Researcher: The target is an MmcQ/YjbR family DNA-binding protein from Oenococcus oeni: MTNISLKSRIEHFQDFGNHLPHAKVYYREDWETLYFDLAGKMFGVMSLNAADNATVTLKGQPEANATLCEMYRDISAGYHMNKKHWIFIKLSTDELSDQEIEKMIENSYSLVFSNLSLSIRKSFAKVK

The starting binder is a nanobody: QVQLAESGGGLVQPGGSLRLSCSASGGNFYAMGSGWYRQAPGKQRELVASIINLDGIRTNYADSVKGRFTISRDNVEKRVYLEMNNLKPEDTAVYYCNAFSDGDEYWGQGTQVTVSS

Where does it sit?

Modeller: Across several target strands and loops. Its CDR2 and nearby framework meet target Asp30 and Trp31, CDR1 lies against target Met81 and Trp86, and CDR3 reaches target Lys41, Met42 and Lys59. Numbering is sequential along each chain, not an antibody scheme. All structures and outcomes here come from a structural model, so they are plausible but untested by experiment.

Researcher: What does Ile52Thr + Phe100Asn do to the binder?

Modeller: It underperforms badly in silico, with no reliable pose. In the starting design, Ile52 in CDR2 and Phe100 in CDR3 both lie against target Trp31, and Phe100 also meets target Arg28 and Tyr35. Making both smaller and polar may strip too much cover from the tryptophan.

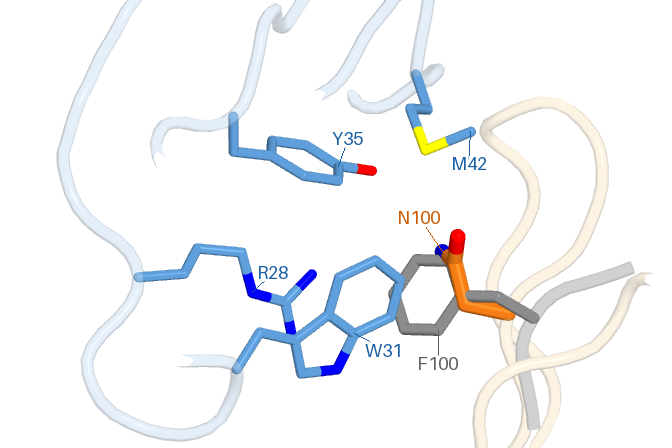
Phe100Asn overlaid on the earlier pose near target Arg28, Trp31 and Tyr35, with the old side chain gray, the new one orange and target residues blue. The close-ups each come from a single predicted structure, whose polar contacts are dashed; some don't hold up in repeat predictions, and the text doesn't count them.

Researcher: And Gly33Asn + Ile52Asn?

Modeller: The modelled interaction gets weaker. Asn33 in CDR1 rests on target Trp31, which glycine only grazed, while Asn52 trades packing on that residue for a hydrogen bond to its backbone. That may be a poor exchange beside an aromatic ring.

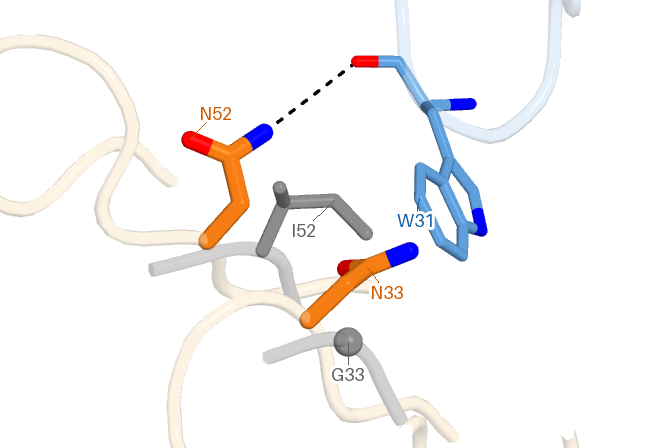
Gly33Asn and Ile52Asn beside target Trp31.

Researcher: How about Ser50Glu + Asp55Tyr, both in CDR2?

Modeller: That is a far poorer predicted binder, and the model cannot place it reliably. Ser50 hydrogen-bonds to the backbone of target Asp30, where glutamate could bring like charges together. Asp55 hydrogen-bonds to target Ser47, a bond the bulky tyrosine may not keep.

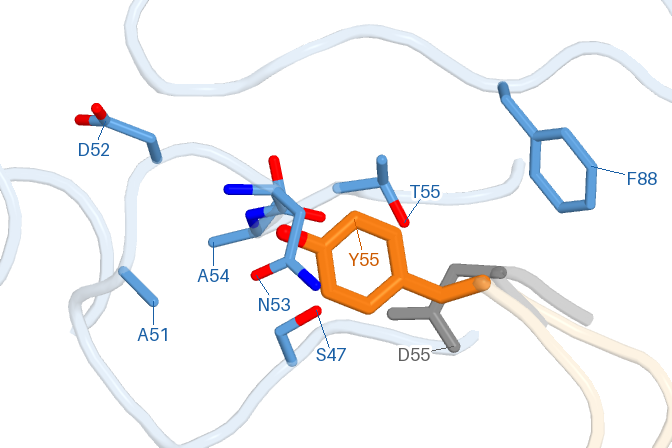
Asp55Tyr overlaid on the earlier pose near target Ser47, Thr55 and Phe88.

Researcher: What about Gly33Val + Asn53Asp?

Modeller: It comes out ahead in the prediction and becomes the current lead. Val33 adds hydrophobic contact with target Trp31, while position 53 in CDR2 loses its packing on target His80. Elsewhere, binder Tyr30 meets that histidine, and binder Arg58 gains a salt bridge to target Glu32. Neither swap can be credited alone.

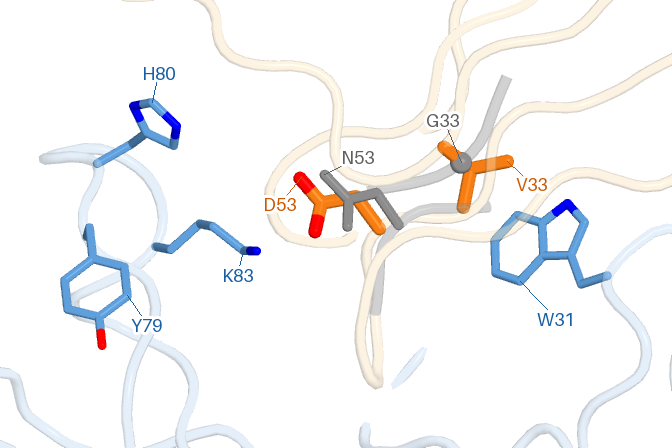
Gly33Val and Asn53Asp with target Trp31, His80 and Lys83.

Researcher: On that lead, what does Asn28Asp + Met32Val + Asp104Tyr give?

Modeller: A much weaker modelled interaction, without a dependable pose. Asn28 in CDR1 has no lasting contact, but nearby Met32 leans on target Trp86, and Asp104 in CDR3 pairs with target Lys41. Valine's shorter reach and tyrosine's lack of charge are both plausible costs.

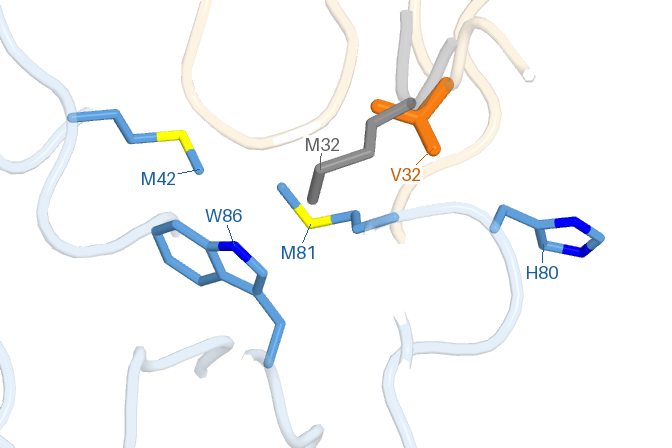
Met32Val near target Met42, Met81 and Trp86.

Researcher: And Leu54Ile + Gly103Glu?

Modeller: The prediction is about level, so the lead stays. Ile54 in CDR2 keeps leucine's contacts with target Trp31 and Val45, but packs against target Thr57 instead of hydrogen-bonding to it. Glu103 in CDR3 adds a salt bridge to target Lys59 and a hydrogen bond to target Asn115. The contacts don't explain why this brings no gain.

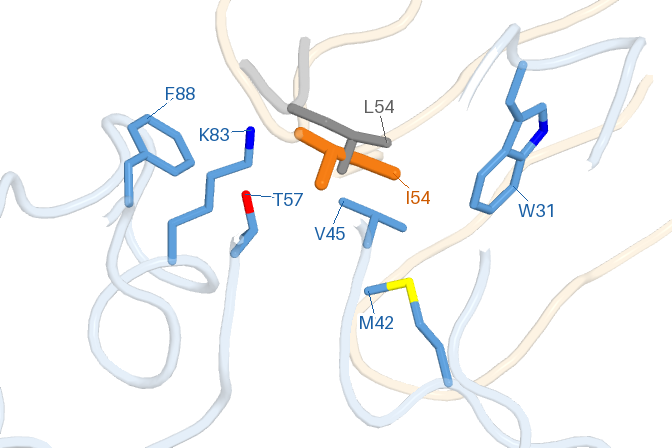
Leu54Ile among target Trp31, Val45 and Thr57.

Researcher: What happens with Asp55Glu + Phe100Asn?

Modeller: It outperforms the current lead by a wide margin in silico and replaces it. The longer Glu55 lies against target Thr55 and Phe88, which aspartate only brushed. Asn100 keeps contact with target Trp31 but gives up target Met42, which now meets binder Met32 and forms a backbone hydrogen bond with binder Gly103. The smaller residue may let CDR3 settle. Phe100Asn also appeared in a design that fell far behind, so its surroundings seem to matter.

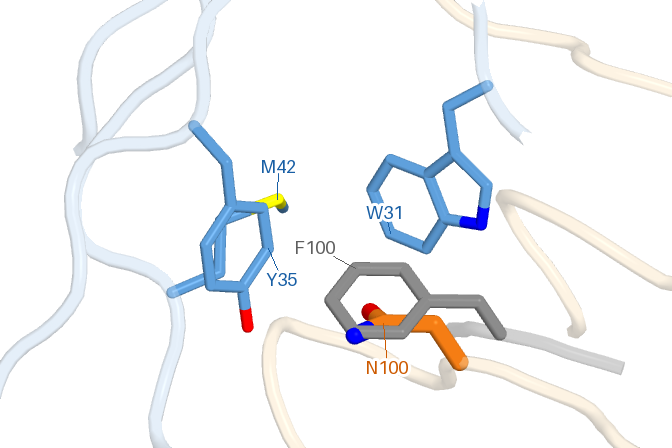
Phe100Asn beside target Trp31, Tyr35 and Met42.

Researcher: How does Ser50Gln + Ile52Val fare?

Modeller: It falls far behind in the prediction, and no trustworthy pose emerges. Glutamine may not reproduce serine's bond to the backbone of target Asp30, and valine offers target Trp31 one carbon less than isoleucine.

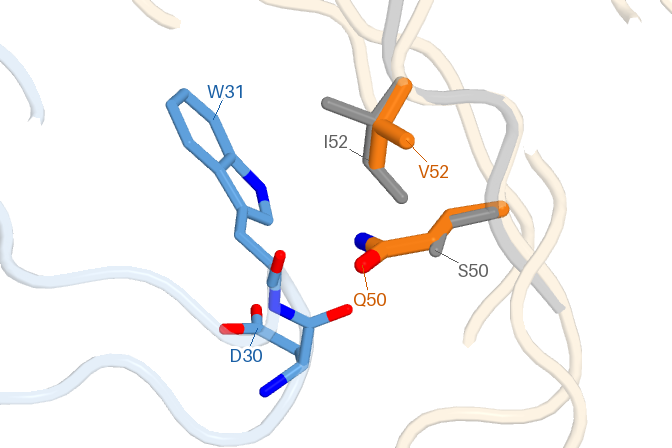
Ser50Gln and Ile52Val overlaid on the earlier pose by target Asp30 and Trp31.

Researcher: And Gly103Ile + Asp104Glu?

Modeller: Predicted binding is much poorer, with the placement uncertain. A branched side chain could disturb the backbone bond between Gly103 and target Met42. Glutamate keeps the charge facing target Lys41, but its extra length may misalign the salt bridge.

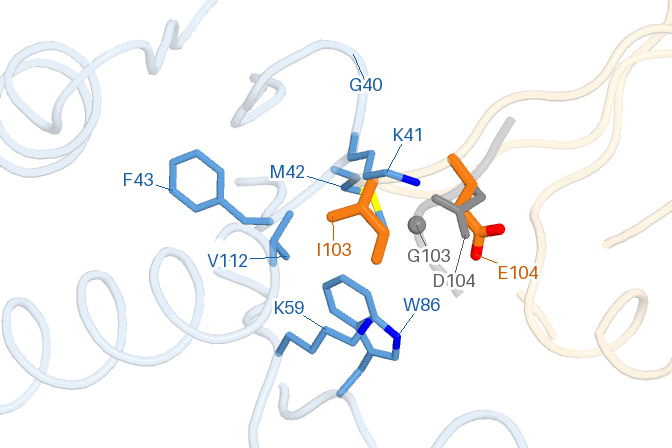
Gly103Ile and Asp104Glu overlaid on the earlier pose near target Lys41, Met42 and Lys59.

Researcher: What about Asp53Pro + Asn100Tyr?

Modeller: It underperforms in silico, and the binder shifts. In the current lead, Asp53 forms a salt bridge with target Lys83; proline instead nestles against target His80, Met81 and Phe88. Tyr100 adds a hydrogen bond to target Arg28. However, binder Ser50 loses its bond to target Asp30, and binder Arg58 its bridge to target Glu32, which may outweigh the additions.

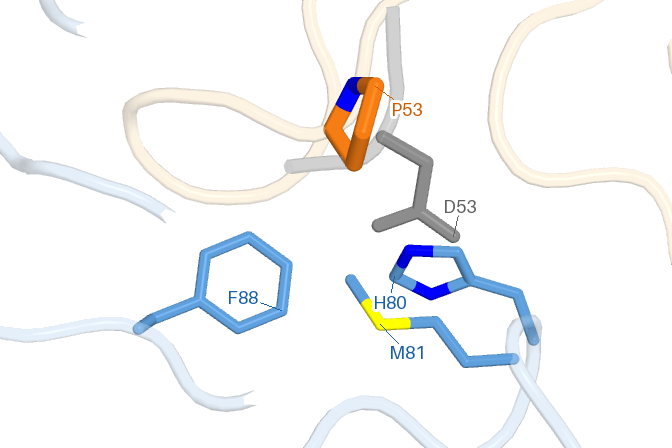
Asp53Pro near target His80, Met81 and Phe88, with the old binder overlaid on the new pose.

Researcher: And Phe29Lys + Ser50Leu + Ser101Tyr?

Modeller: This is a better predicted binder and takes over as the current lead. Leu50 packs against target Asp30 in place of serine's hydrogen bond. Neither Lys29 in CDR1 nor Tyr101 in CDR3 holds a steady contact, and binder Tyr30 and Asp53 lose contacts with target Lys83. The contacts leave the gain largely unexplained.

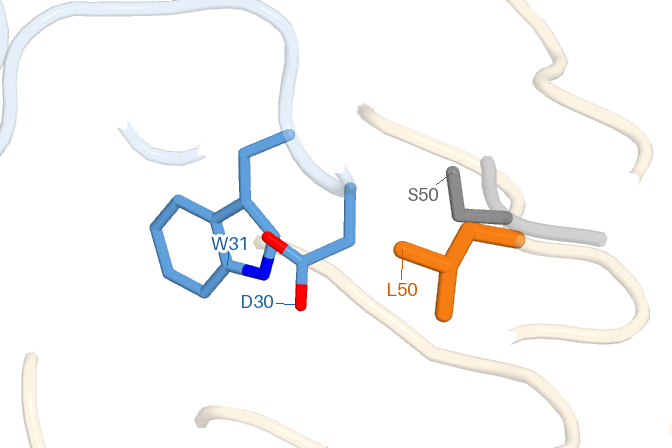
Ser50Leu beside target Asp30 and Trp31.

Researcher: What does Leu54Glu + Arg58Pro do?

Modeller: It weakens the modelled interaction. Glu54 reaches target Tyr79, whereas leucine only skimmed the target. Proline in CDR2 gives up both Arg58's salt bridge to target Glu32 and its hydrogen bond to the backbone of target Trp31, probably the larger cost.

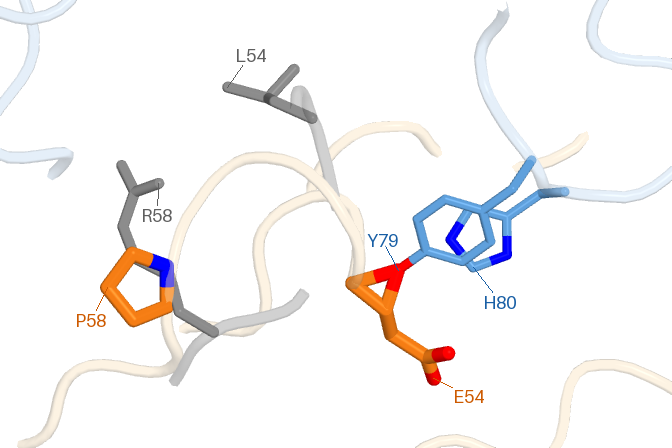
Leu54Glu and Arg58Pro with target Tyr79 and His80, the old binder overlaid on the new pose.

Researcher: How about Val33Gly + Asp53Asn + Glu55Gly?

Modeller: It comes out far behind in the prediction, with no convincing pose. The glycines remove side chains that touch target Trp31 and Phe88, and asparagine may alter the hydrogen bond Asp53 now makes to target His80.

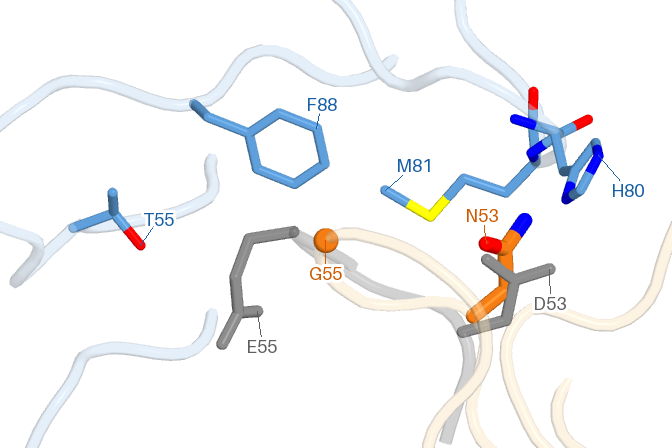
Asp53Asn and Glu55Gly overlaid on the earlier pose near target Thr55, His80 and Phe88.

Researcher: And Val33Met + Gly103Trp?

Modeller: That makes a poorer predicted binder. Met33 still meets target Trp31. Trp103 spreads over target Met42, Phe43, Lys59 and Trp86, but glycine's backbone bond disappears. So do the bond from binder Asp102 to target Trp86 and the bridge from binder Glu105 to target Arg28. The large ring seems to gain surface at the expense of polar pairings.

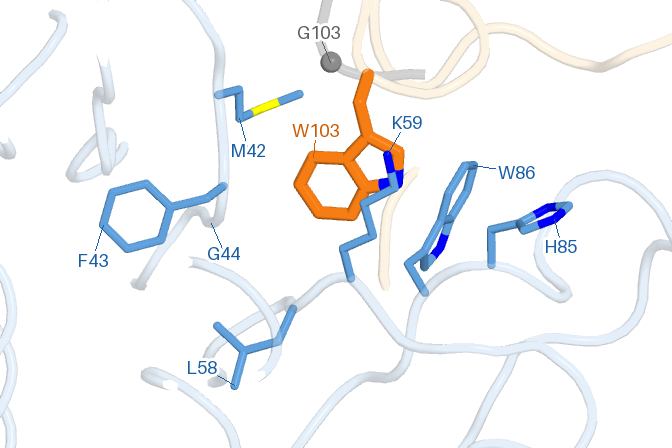
Gly103Trp among target Met42, Phe43, Lys59 and Trp86.

Researcher: What about Ile52Val + Asp102Asn + Gly103Arg?

Modeller: It underperforms heavily in silico and lacks a credible pose. Asp102 in CDR3 pairs with target Lys59 and hydrogen-bonds to target Trp86. Asparagine removes its charge, arginine brings positive charge near the target's lysines, and valine trims the side chain against target Trp31. Any could contribute.

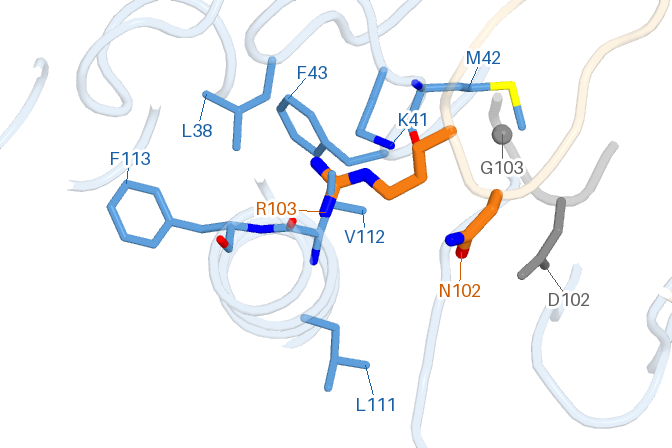
Asp102Asn and Gly103Arg overlaid on the earlier pose near target Lys41, Met42 and Phe43.

Researcher: And Asp53Ser + Asp102Ser?

Modeller: The modelled interaction gets far weaker, and the pose is unresolved. Serine can hydrogen-bond, but it may be too short to reach target His80 or Trp86, and it cannot form a salt bridge with target Lys59.

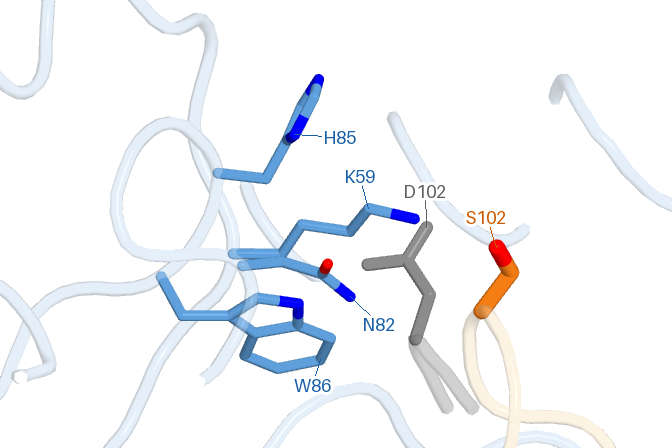
Asp102Ser overlaid on the earlier pose near target Lys59 and Trp86.

Researcher: How does Asn28Ser + Val33Gly compare?

Modeller: It roughly ties in silico, so the lead is kept. Ser28 sits closer to target Asn82 than asparagine does. Gly33 has little contact with target Trp31, but binder Leu50 now meets that residue, and binder Asn100 bonds to target Tyr35. These may compensate, making valine dispensable here.

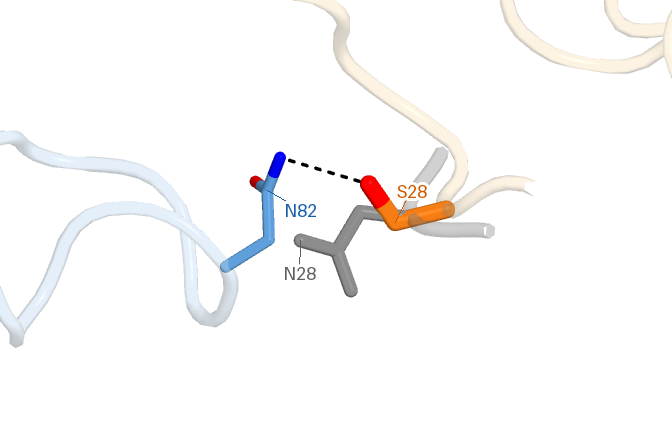
Asn28Ser beside target Asn82.

Researcher: And Asp102Tyr + Asp104Leu?

Modeller: It is a much poorer predicted binder, which the model cannot position with confidence. Both charges that pair with target Lys59 and Lys41 are gone, and bulky neutral groups probably cannot stand in for them.

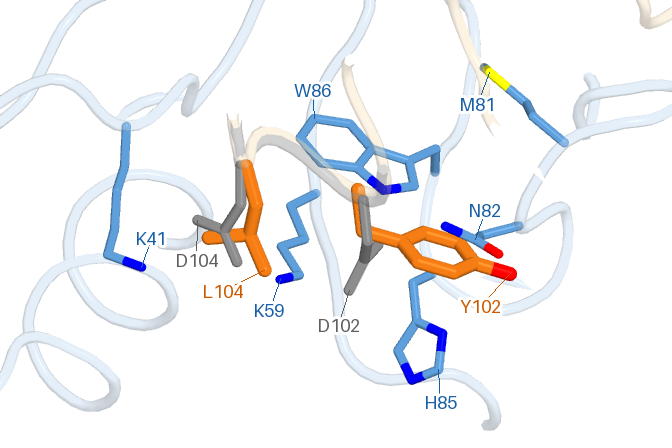
Asp102Tyr and Asp104Leu overlaid on the earlier pose near target Lys41, Lys59 and Trp86.

Researcher: Which design is best overall?

Modeller: The one carrying Phe29Lys + Gly33Val + Ser50Leu + Asn53Asp + Asp55Glu + Phe100Asn + Ser101Tyr. It far outperforms the start in silico, with a confidently modelled interface.

Its sequence is: QVQLAESGGGLVQPGGSLRLSCSASGGNKYAMVSGWYRQAPGKQRELVALIIDLEGIRTNYADSVKGRFTISRDNVEKRVYLEMNNLKPEDTAVYYCNANYDGDEYWGQGTQVTVSS

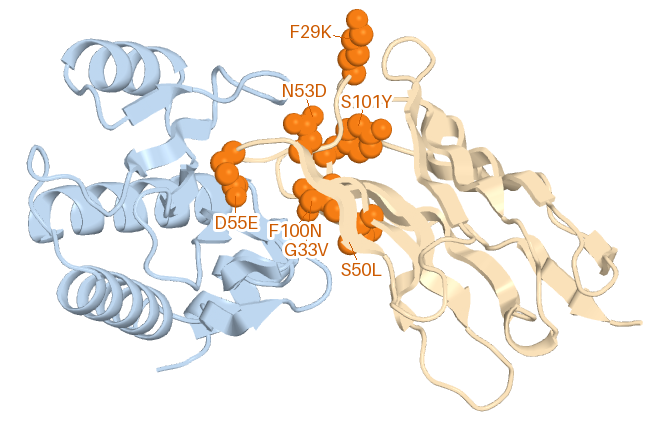
The final complex, with the target pale blue, the binder pale orange and side chains that differ from the start as orange spheres.

Researcher: So what does this target want from a binder?

Modeller: Every design combines swaps, so single positions remain inferences. The predictions favor an acidic CDR3, with binder Asp102, Asp104 and Glu105 facing target Lys59, Lys41 and Arg28. Gly103 preserves a backbone bond to target Met42; glutamate is tolerated there, but designs with isoleucine, tryptophan or arginine fall behind.

Around target Trp31, they favor hydrophobic Ile52 and a compact Asn100 on the binder, with valine optional at 33. Binder Leu50 lies against target Asp30, and binder Arg58 pairs with target Glu32. Across the rest of the site, binder Met32 covers target Met42, Met81 and Trp86, binder Asp53 bonds to target His80, and binder Glu55 reaches target Phe88.

They argue against replacing binder Asp102, Asp104 or Ile52, putting long polar side chains at 50, and adding bulk that displaces salt bridges and hydrogen bonds.